Client: The target is a bacterial STAS domain-containing protein: MSHIERKDGVVTMKPGVDIVASQCVGLKKEFLEIINSGEKKISIDLSETEMIDSSGIGLLISIRNSLANNGGGEIELIHLSDDLRQLFKVMRLDNHFTIR

The starting nanobody, numbered sequentially along its chain, is: QVQLQESGGGLVQAGGSLRLSCTASGRTSSILIMGWFRQAPGKDREFVAAILWIVGNTDNAGSVKGRFTISRDNAKNTVYLQMNSLKPEDTAVYYCAAFEAYSRGGYRSADYWGQGTQVTVSS

Predicted structure:
Amino acid sequence: MSHIERKDGVVTMKPGVDIVASQCVGLKKEFLEIINSGEKKISIDLSETEMIDSSGIGLLISIRNSLANNGGGEIELIHLSDDLRQLFKVMRLDNHFTIR
Amino acid sequence: QVQLQESGGGLVQAGGSLRLSCTASGRTSSILIMGWFRQAPGKDREFVAAILWIVGNTDNAGSVKGRFTISRDNAKNTVYLQMNSLKPEDTAVYYCAAFEAYSRGGYRSADYWGQGTQVTVSS
Repeated sequence: MSHIERKDGVVTMKPGVDIVASQCVGLKKEFLEIINSGEKKISIDLSETEMIDSSGIGLLISIRNSLANNGGGEIELIHLSDDLRQLFKVMRLDNHFTIR
Repeated sequence: QVQLQESGGGLVQAGGSLRLSCTASGRTSSILIMGWFRQAPGKDREFVAAILWIVGNTDNAGSVKGRFTISRDNAKNTVYLQMNSLKPEDTAVYYCAAFEAYSRGGYRSADYWGQGTQVTVSS
């Protein structure tokens, strides 16, 4: 399911599920706990995420804003599927996130 | 489900402008992307423009970049396609489309389609 790793000053959070409406309440809670603990650099590992719906996009933007409001840096997204990479590129979501 | 109704098509002279509208009804809270496609006689349906519903980010096909602008009014569940500097090559039936998710194949897998509105550009 979800997994959190801390390495080199970055907290990597892997949701382990699609980021869709039914998962967003739980995921939001986990990310806010990370942010409220004072972490400034967050990486989101999407290796087990194939789908993100409109609620999921809203969640990711909300988390980015919450991190920025708490003095944090940018949100990094890693291990995106080719389809998700294309979505983020063509819809210019890489203006909101660092895509690796 | 989701129903899409286009309007605003018609006849226009080359160089002119036209604005298409597409209103969504039904279960619209599930929409991720709305967009416009077109199909000229004897050709395959092709992508024109899309907008990410919640954020407002857009994508345009290269052939219309700089001439067409997609926009939205979330309160009215409506997307617009402003078409400027129209060319005879833009003559087609324009279809509104809605996507609940982005999947393999990109824009080819729209979940809902409108009935289409004819745009004819005379030379």

Consultant: Every structure here, and every gain, loss or lack of effect, is a computed estimate rather than a measurement.

Client: The first step puts glycine in place of the binder's Ser103, in CDR3. What happens?

Consultant: The starting design has no reliable docking position, so the serine has no contacts to cite. Glycine is predicted to improve binding greatly, and this design becomes the parent, the best so far, on which further changes are made. Gly103 lightly brushes the target's Glu50, Met51, Asp83 and Leu84. Having no side chain, it may let CDR3 bend and settle close to them.

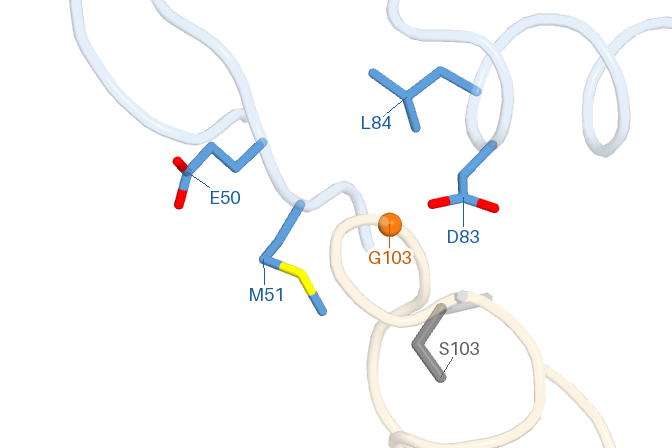
Glycine in place of Ser103 near the target's Glu50, Met51, Asp83 and Leu84, with old side chains gray, new ones orange and target residues blue. These views use one predicted model apiece and draw its polar contacts as dashes; the discussion ignores those that don't recur across predictions.

Client: What about serine in place of that Gly103, with valine in place of Ala110, which has no consistent target contact?

Consultant: The pair is predicted to impair binding severely, and the docking becomes uncertain again. Serine alone could account for that, given the first step, so we learn little about valine.

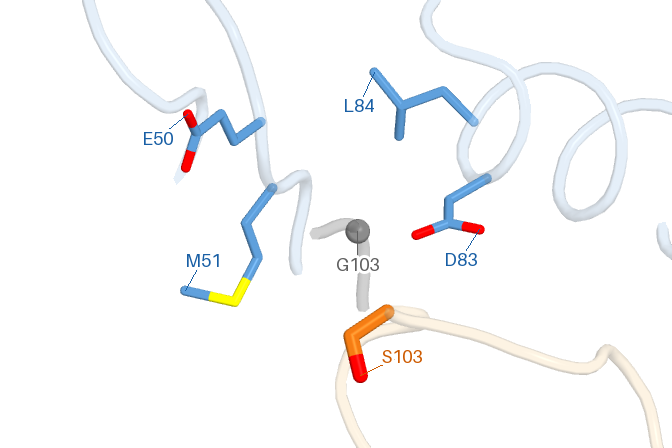
Serine in place of Gly103, with the target's Glu50, Met51, Asp83 and Leu84.

Client: In CDR2, how about isoleucine in place of Asn57 and histidine in place of Thr58?

Consultant: Asn57 rests against the target's Val90 and hydrogen-bonds to its backbone, while Thr58 just grazes it. These changes are predicted to impair binding. Neither newcomer keeps a steady contact, and the binder's Leu52 also loses Val90. Isoleucine's side chain cannot hydrogen-bond, which may contribute, though histidine could share the blame.

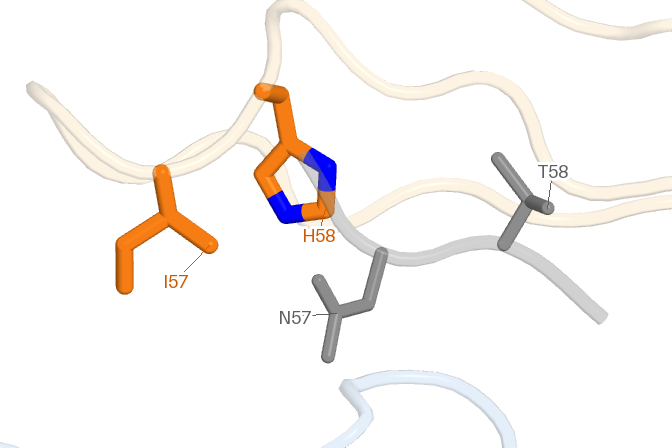
Isoleucine in place of Asn57 and histidine in place of Thr58, with the old binder laid onto the new pose and no target residue near enough to draw.

Client: And isoleucine in place of Asp59, with proline in place of Ala101?

Consultant: Asp59 lies against the target's Val90, and Ala101 against its Asp53. A large impairment of binding is predicted, with no dependable pose. Proline restricts the backbone and might distort CDR3, but the two effects cannot be separated.

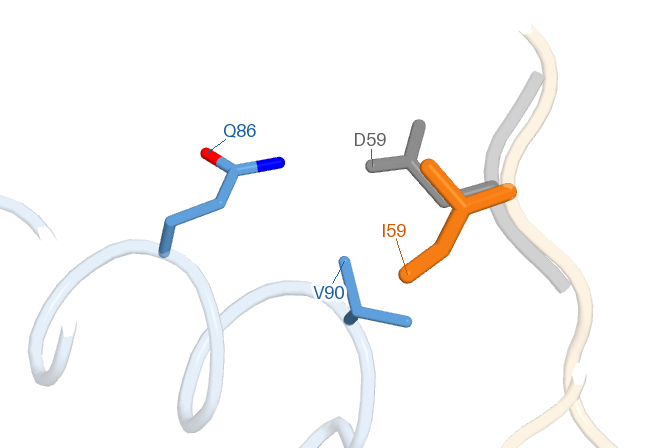
Isoleucine in place of Asp59, laid onto the earlier design's pose, with the target's Gln86 and Val90.

Client: Suppose we put lysine in place of Tyr102 and threonine in place of Gly105.

Consultant: Tyr102 makes a backbone-to-backbone hydrogen bond with the target's Ile52 and leans on its Asp83 and Leu87. Gly105 skims Asp83. Together the changes are predicted to impair binding sharply, leaving the placement unresolved. A charged lysine may be a poor partner for Leu87, or threonine may stiffen the loop.

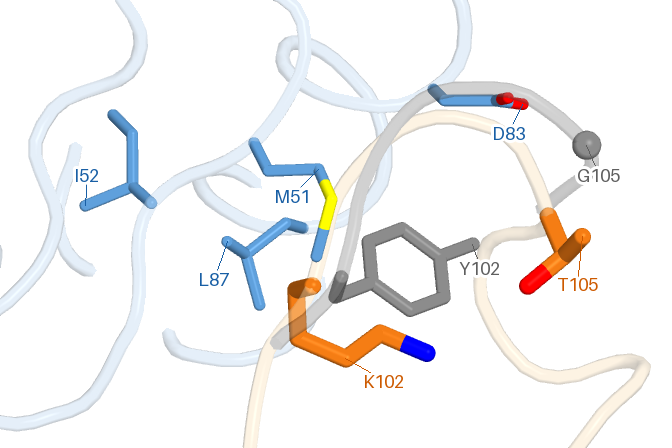
Lysine in place of Tyr102 and threonine in place of Gly105, with the target's Met51, Ile52, Asp83 and Leu87.

Client: What of phenylalanine in place of Leu32, in CDR1, and serine in place of Ala101?

Consultant: Leu32 contacts the target's Asp53 and Ser54, and Ala101 its Asp53. This combination is predicted to improve binding and becomes the parent. Those contacts remain, while Phe32 also reaches the target's Ile57 and Leu87, and Ser101 adds Met51. The larger ring plausibly covers more nonpolar helix surface, although either change could supply the gain.

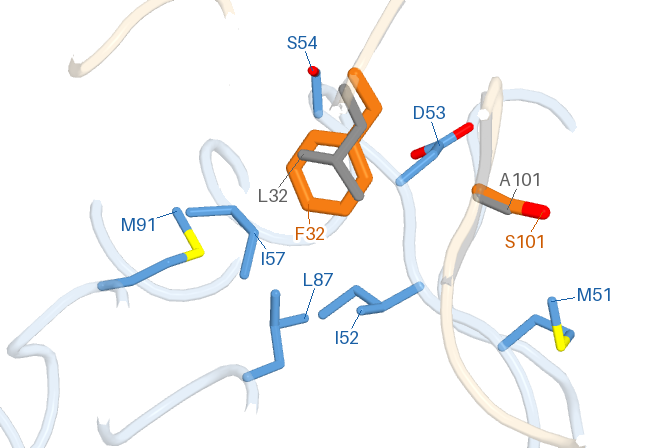
Phenylalanine in place of Leu32 and serine in place of Ala101, with target residues including Met51, Asp53, Ser54, Ile57 and Leu87.

Client: How does tyrosine in place of Glu100 fare, alongside tryptophan in place of Gly103?

Consultant: Glu100 has only a glancing contact with the target's Asp53, and Gly103 still brushes the patch around Glu50 and Asp83. Binding is predicted to be heavily impaired. Tyr100 finds no steady partner. Trp103 hydrogen-bonds to the target's Asp83 backbone and meets Asp83, Gln86 and Leu87, but the binder's Asn57 loses its hold on Val90, and Ser101 loses Met51. The added bulk may push the binder out of position.

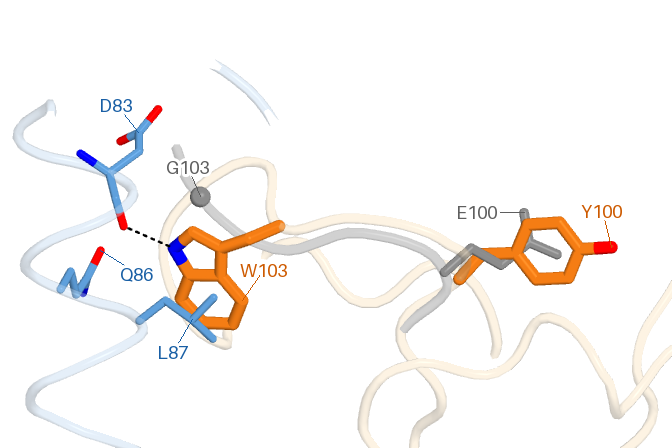
Tryptophan in place of Gly103 and tyrosine in place of Glu100, with the old binder laid onto the new pose and the target's Asp83, Gln86 and Leu87.

Client: And asparagine in place of Gly106, which just grazes the target's Asp83?

Consultant: That is predicted to impair binding greatly. Asn106 grazes the same residue, and the binder's Ser101 loses Met51. So small a shift in contacts does not explain so large an effect.

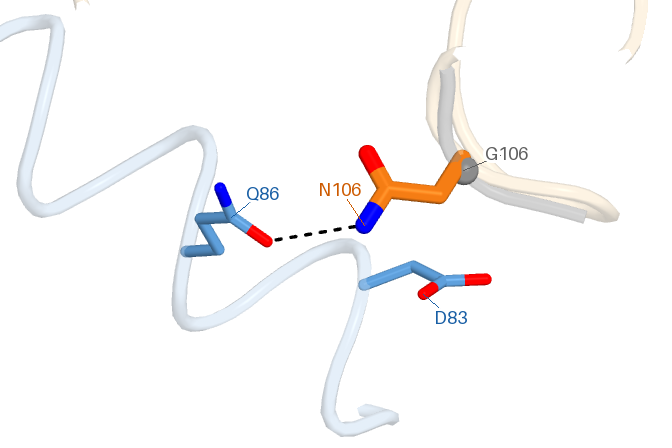
Asparagine in place of Gly106, with the target's Asp83 and Gln86.

Client: What about tyrosine in place of both Asp59 and Ser101?

Consultant: Asp59 sits against the target's Val90, and Ser101 against Met51 and Asp53. The two rings are predicted to impair binding. Yet those contacts persist, Tyr101 adds the target's Val20, and the binder's Phe32 adds the target's Ile52. The cause is unclear, but more contacts need not mean a better fit.

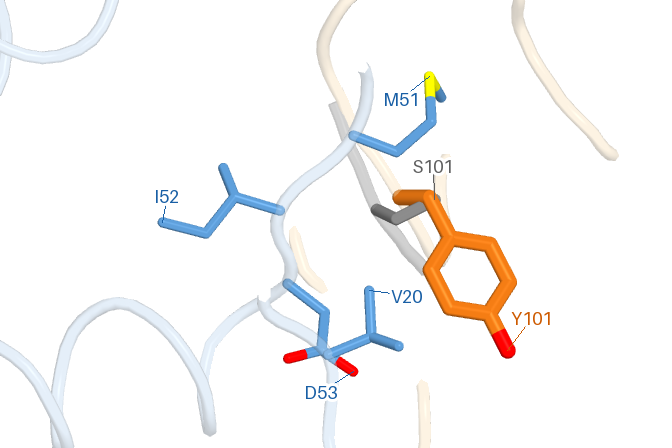
Tyrosine in place of Ser101, with the target's Val20, Met51, Ile52 and Asp53.

Client: Take proline in place of Val55 and alanine in place of Tyr102.

Consultant: Val55 is in faint contact with the target's Met91, while Tyr102 has its backbone bond and lies across Asp83 and Leu87. These changes are predicted to impair binding badly. Pro55 makes no steady contact. Ala102 keeps the backbone bond and Leu87 but loses Asp83, to which the binder's Gly105 now hydrogen-bonds. Removing the ring may leave a gap, and proline may also disturb CDR2.

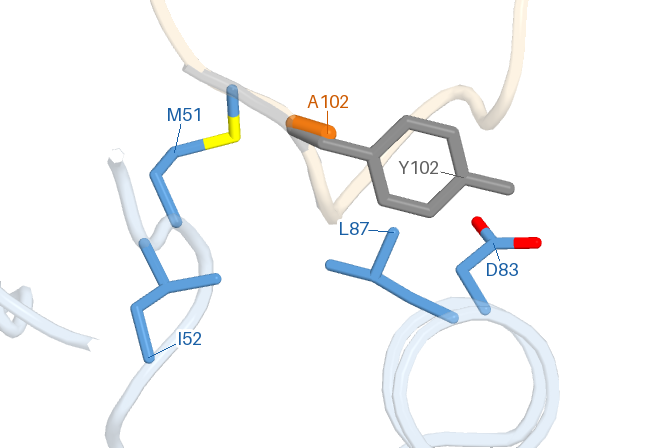
Alanine in place of Tyr102, with the target's Met51, Ile52, Asp83 and Leu87.

Client: And tryptophan in place of Tyr102, with arginine in place of Gly106?

Consultant: Both old residues touch the target's Asp83, Gly106 only lightly. This pair is predicted to impair binding. Like alanine, Trp102 retains the backbone bond and Leu87 but loses Asp83, and Gly105 again gains its hydrogen bond. Arg106 reaches the target's Met51. Tyrosine may have the best shape for this spot, though it is never replaced on its own.

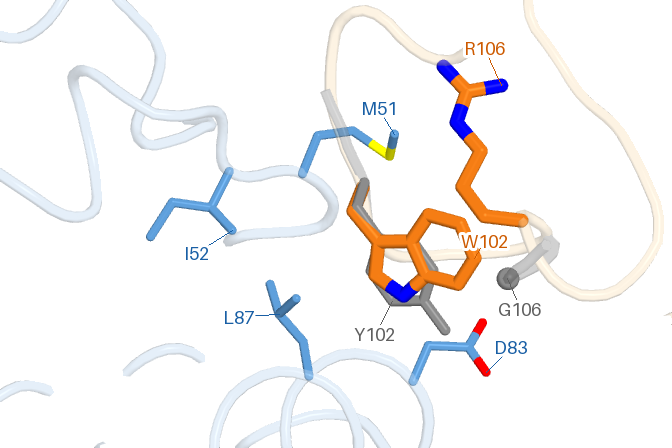
Tryptophan in place of Tyr102 and arginine in place of Gly106, with the target's Met51, Ile52, Asp83 and Leu87.

Client: What if arginine in place of Gly106 comes with lysine in place of Phe32?

Consultant: Gly106 skims the target's Asp83, whereas Phe32 covers its Asp53, Ser54, Ile57 and Leu87. The changes are predicted to impair binding severely, and no trustworthy pose emerges. The previous step keeps a pose with Arg106, so suspicion falls on lysine, whose charge would sit poorly against nonpolar side chains.

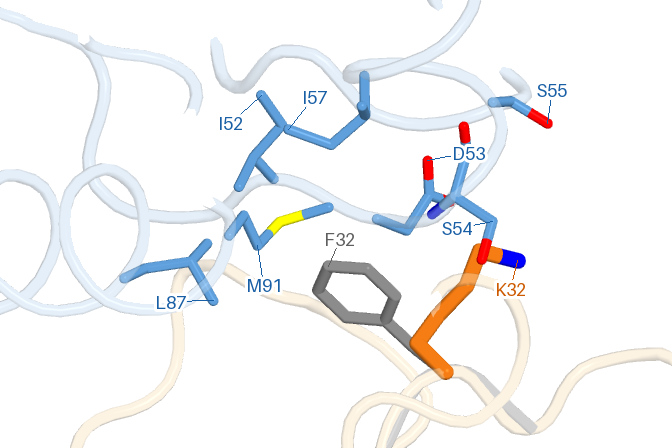
Lysine in place of Phe32, laid onto the earlier design's pose, with target residues including Asp53, Ser54, Ile57 and Leu87.

Client: How about isoleucine in place of the binder's Leu52, which nestles against the target's Val90 and Met91?

Consultant: It is predicted to improve binding, and this becomes the parent. The partners stay the same, so the contacts alone give no explanation. Isoleucine branches nearer the backbone and may fit this nonpolar surface more snugly.

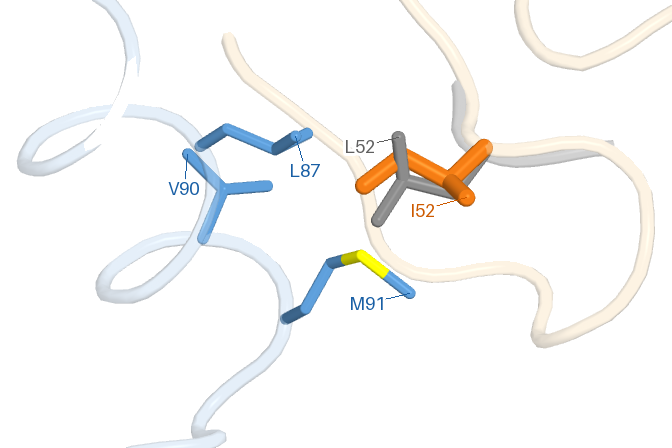
Isoleucine in place of Leu52, with the target's Leu87, Val90 and Met91.

Client: And serine in place of the binder's Ile54, which only grazes the target's Ser54?

Consultant: Binding is predicted to stay about the same, so the parent stands. The new serine has no steady contact, suggesting that the isoleucine contributes little.

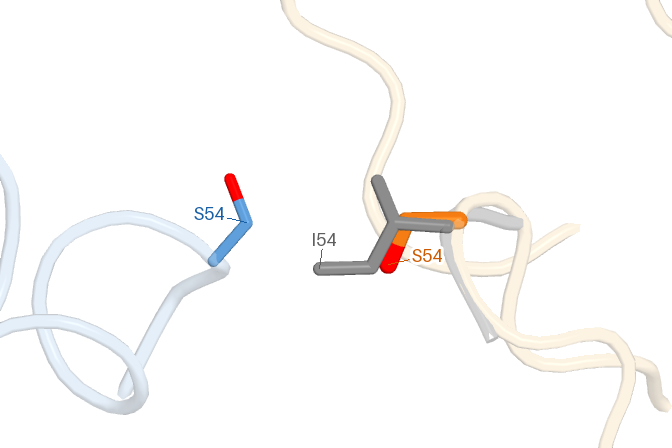
Serine in place of the binder's Ile54, with the target's Ser54.

Client: What does tyrosine in place of Gly103 do?

Consultant: Glycine lightly touches the target's Glu50, Met51, Asp83 and Leu84. Tyrosine is predicted to impair binding greatly. It meets and hydrogen-bonds to Glu50, while the binder's Tyr102 gains Leu84 and a bond to the Asp83 backbone. However, the binder's Arg104 loses its salt bridge with Glu50 and now touches Ser81, and Phe32 loses the target's Ile57. With serine and tryptophan also faring poorly, this position probably needs glycine's compactness or flexibility.

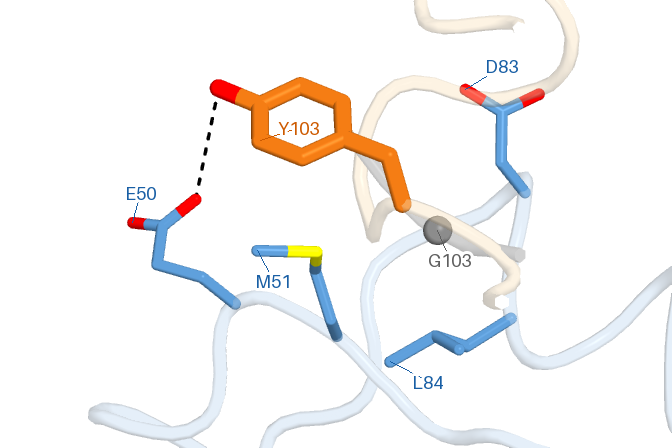
Tyrosine in place of Gly103, with the target's Glu50, Met51, Asp83 and Leu84.

Client: Suppose serine in place of Ile54 is paired with tyrosine in place of Gly106.

Consultant: The old residues just brush the target's Ser54 and Asp83, respectively. The pair is predicted to improve binding, and both changes enter the parent. Serine again has no steady contact and is neutral alone, which points to Tyr106. Its ring only skims the target's Val90, but the binder's Arg104 gains Met51 while losing a backbone bond to Glu50, and Gly105 hydrogen-bonds to Asp83. Tyrosine may reshape the loop in a way asparagine does not. The Gly105 bond also appears in poorer designs, so it is not sufficient by itself.

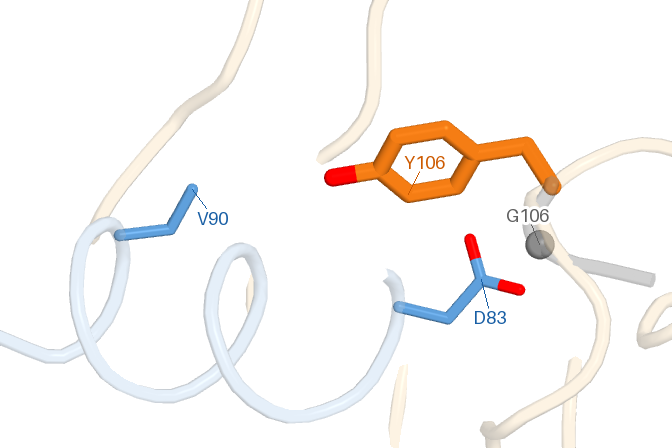
Tyrosine in place of Gly106, with the target's Asp83 and Val90.

Client: And arginine in place of Gly105, with glutamate in place of Tyr106?

Consultant: Gly105 has that backbone bond to the target's Asp83, and Tyr106 its light touch on Val90. These changes are predicted to impair binding sharply. Arg105 merely grazes Asp83, Glu106 has no steady partner, and the binder's Arg104 loses its salt bridge with Glu50. Glutamate may be unwelcome near these acidic residues, or the loop may need its glycine.

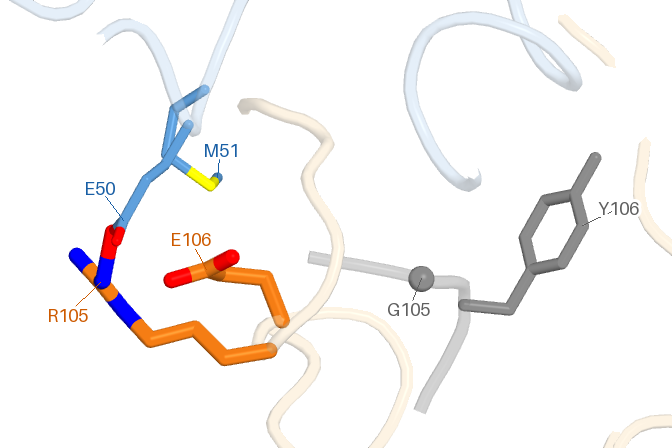
Arginine in place of Gly105 and glutamate in place of Tyr106, with the old binder laid onto the new pose and the target's Glu50 and Met51.

Client: What about tryptophan in place of the binder's Ile52, against the target's Val90 and Met91?

Consultant: A large impairment of binding is predicted, and the pose becomes unreliable. The double ring is probably too bulky for a space that accommodates leucine and isoleucine.

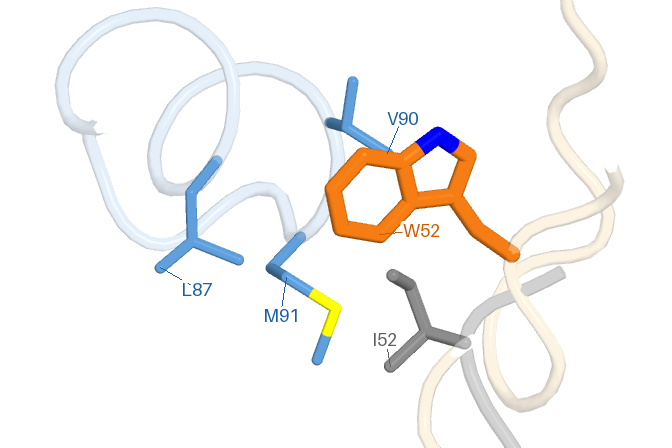
Tryptophan in place of the binder's Ile52, with the target's Leu87, Val90 and Met91.

Client: Which design is best overall?

Consultant: The one carrying Phe32, Ile52, Ser54, Ser101, Gly103 and Tyr106. It is predicted to improve binding greatly over the start, with a confidently modelled interface. Its sequence is: QVQLQESGGGLVQAGGSLRLSCTASGRTSSIFIMGWFRQAPGKDREFVAAIIWSVGNTDNAGSVKGRFTISRDNAKNTVYLQMNSLKPEDTAVYYCAAFESYGRGYYRSADYWGQGTQVTVSS

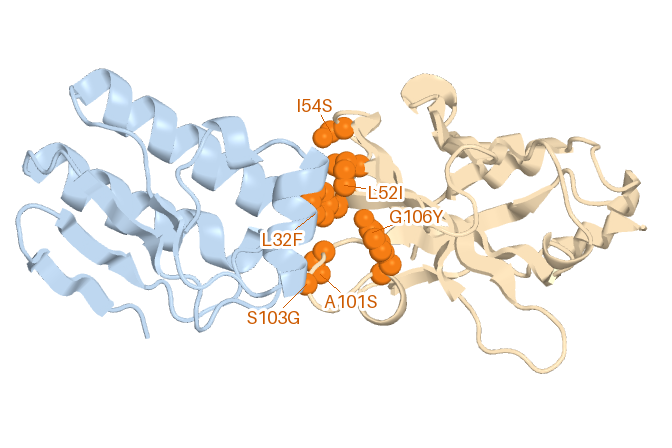
The whole final complex, with the target pale blue, the binder pale orange and side chains that differ from the start as orange spheres.

Client: So what does this target want from a binder?

Consultant: The predictions favor well-fitted nonpolar side chains against its helices: an aromatic ring at binder position 32, reaching the target's Ile57, Leu87 and Met91, and isoleucine at 52, against Val90 and Met91. The binder's Asn57 and Asp59 also meet Val90, with asparagine supplying a hydrogen bond.

In CDR3, they favor a small residue at 101 beside the target's Met51 and Asp53, and tyrosine at 102, spanning Asp83 and Leu87 while its backbone pairs with the target's Ile52. Glycine suits 103 and 105, flanking Arg104 and its salt bridge to Glu50, and tyrosine suits 106.

They argue against any of the tested side chains at 103, tryptophan at 52 and asparagine at 106. Less certainly, since these come in paired changes, avoid lysine at 32 or 102 and proline at 55 or 101. Above all, be wary of new contacts gained at the cost of the hold on Val90 or Glu50.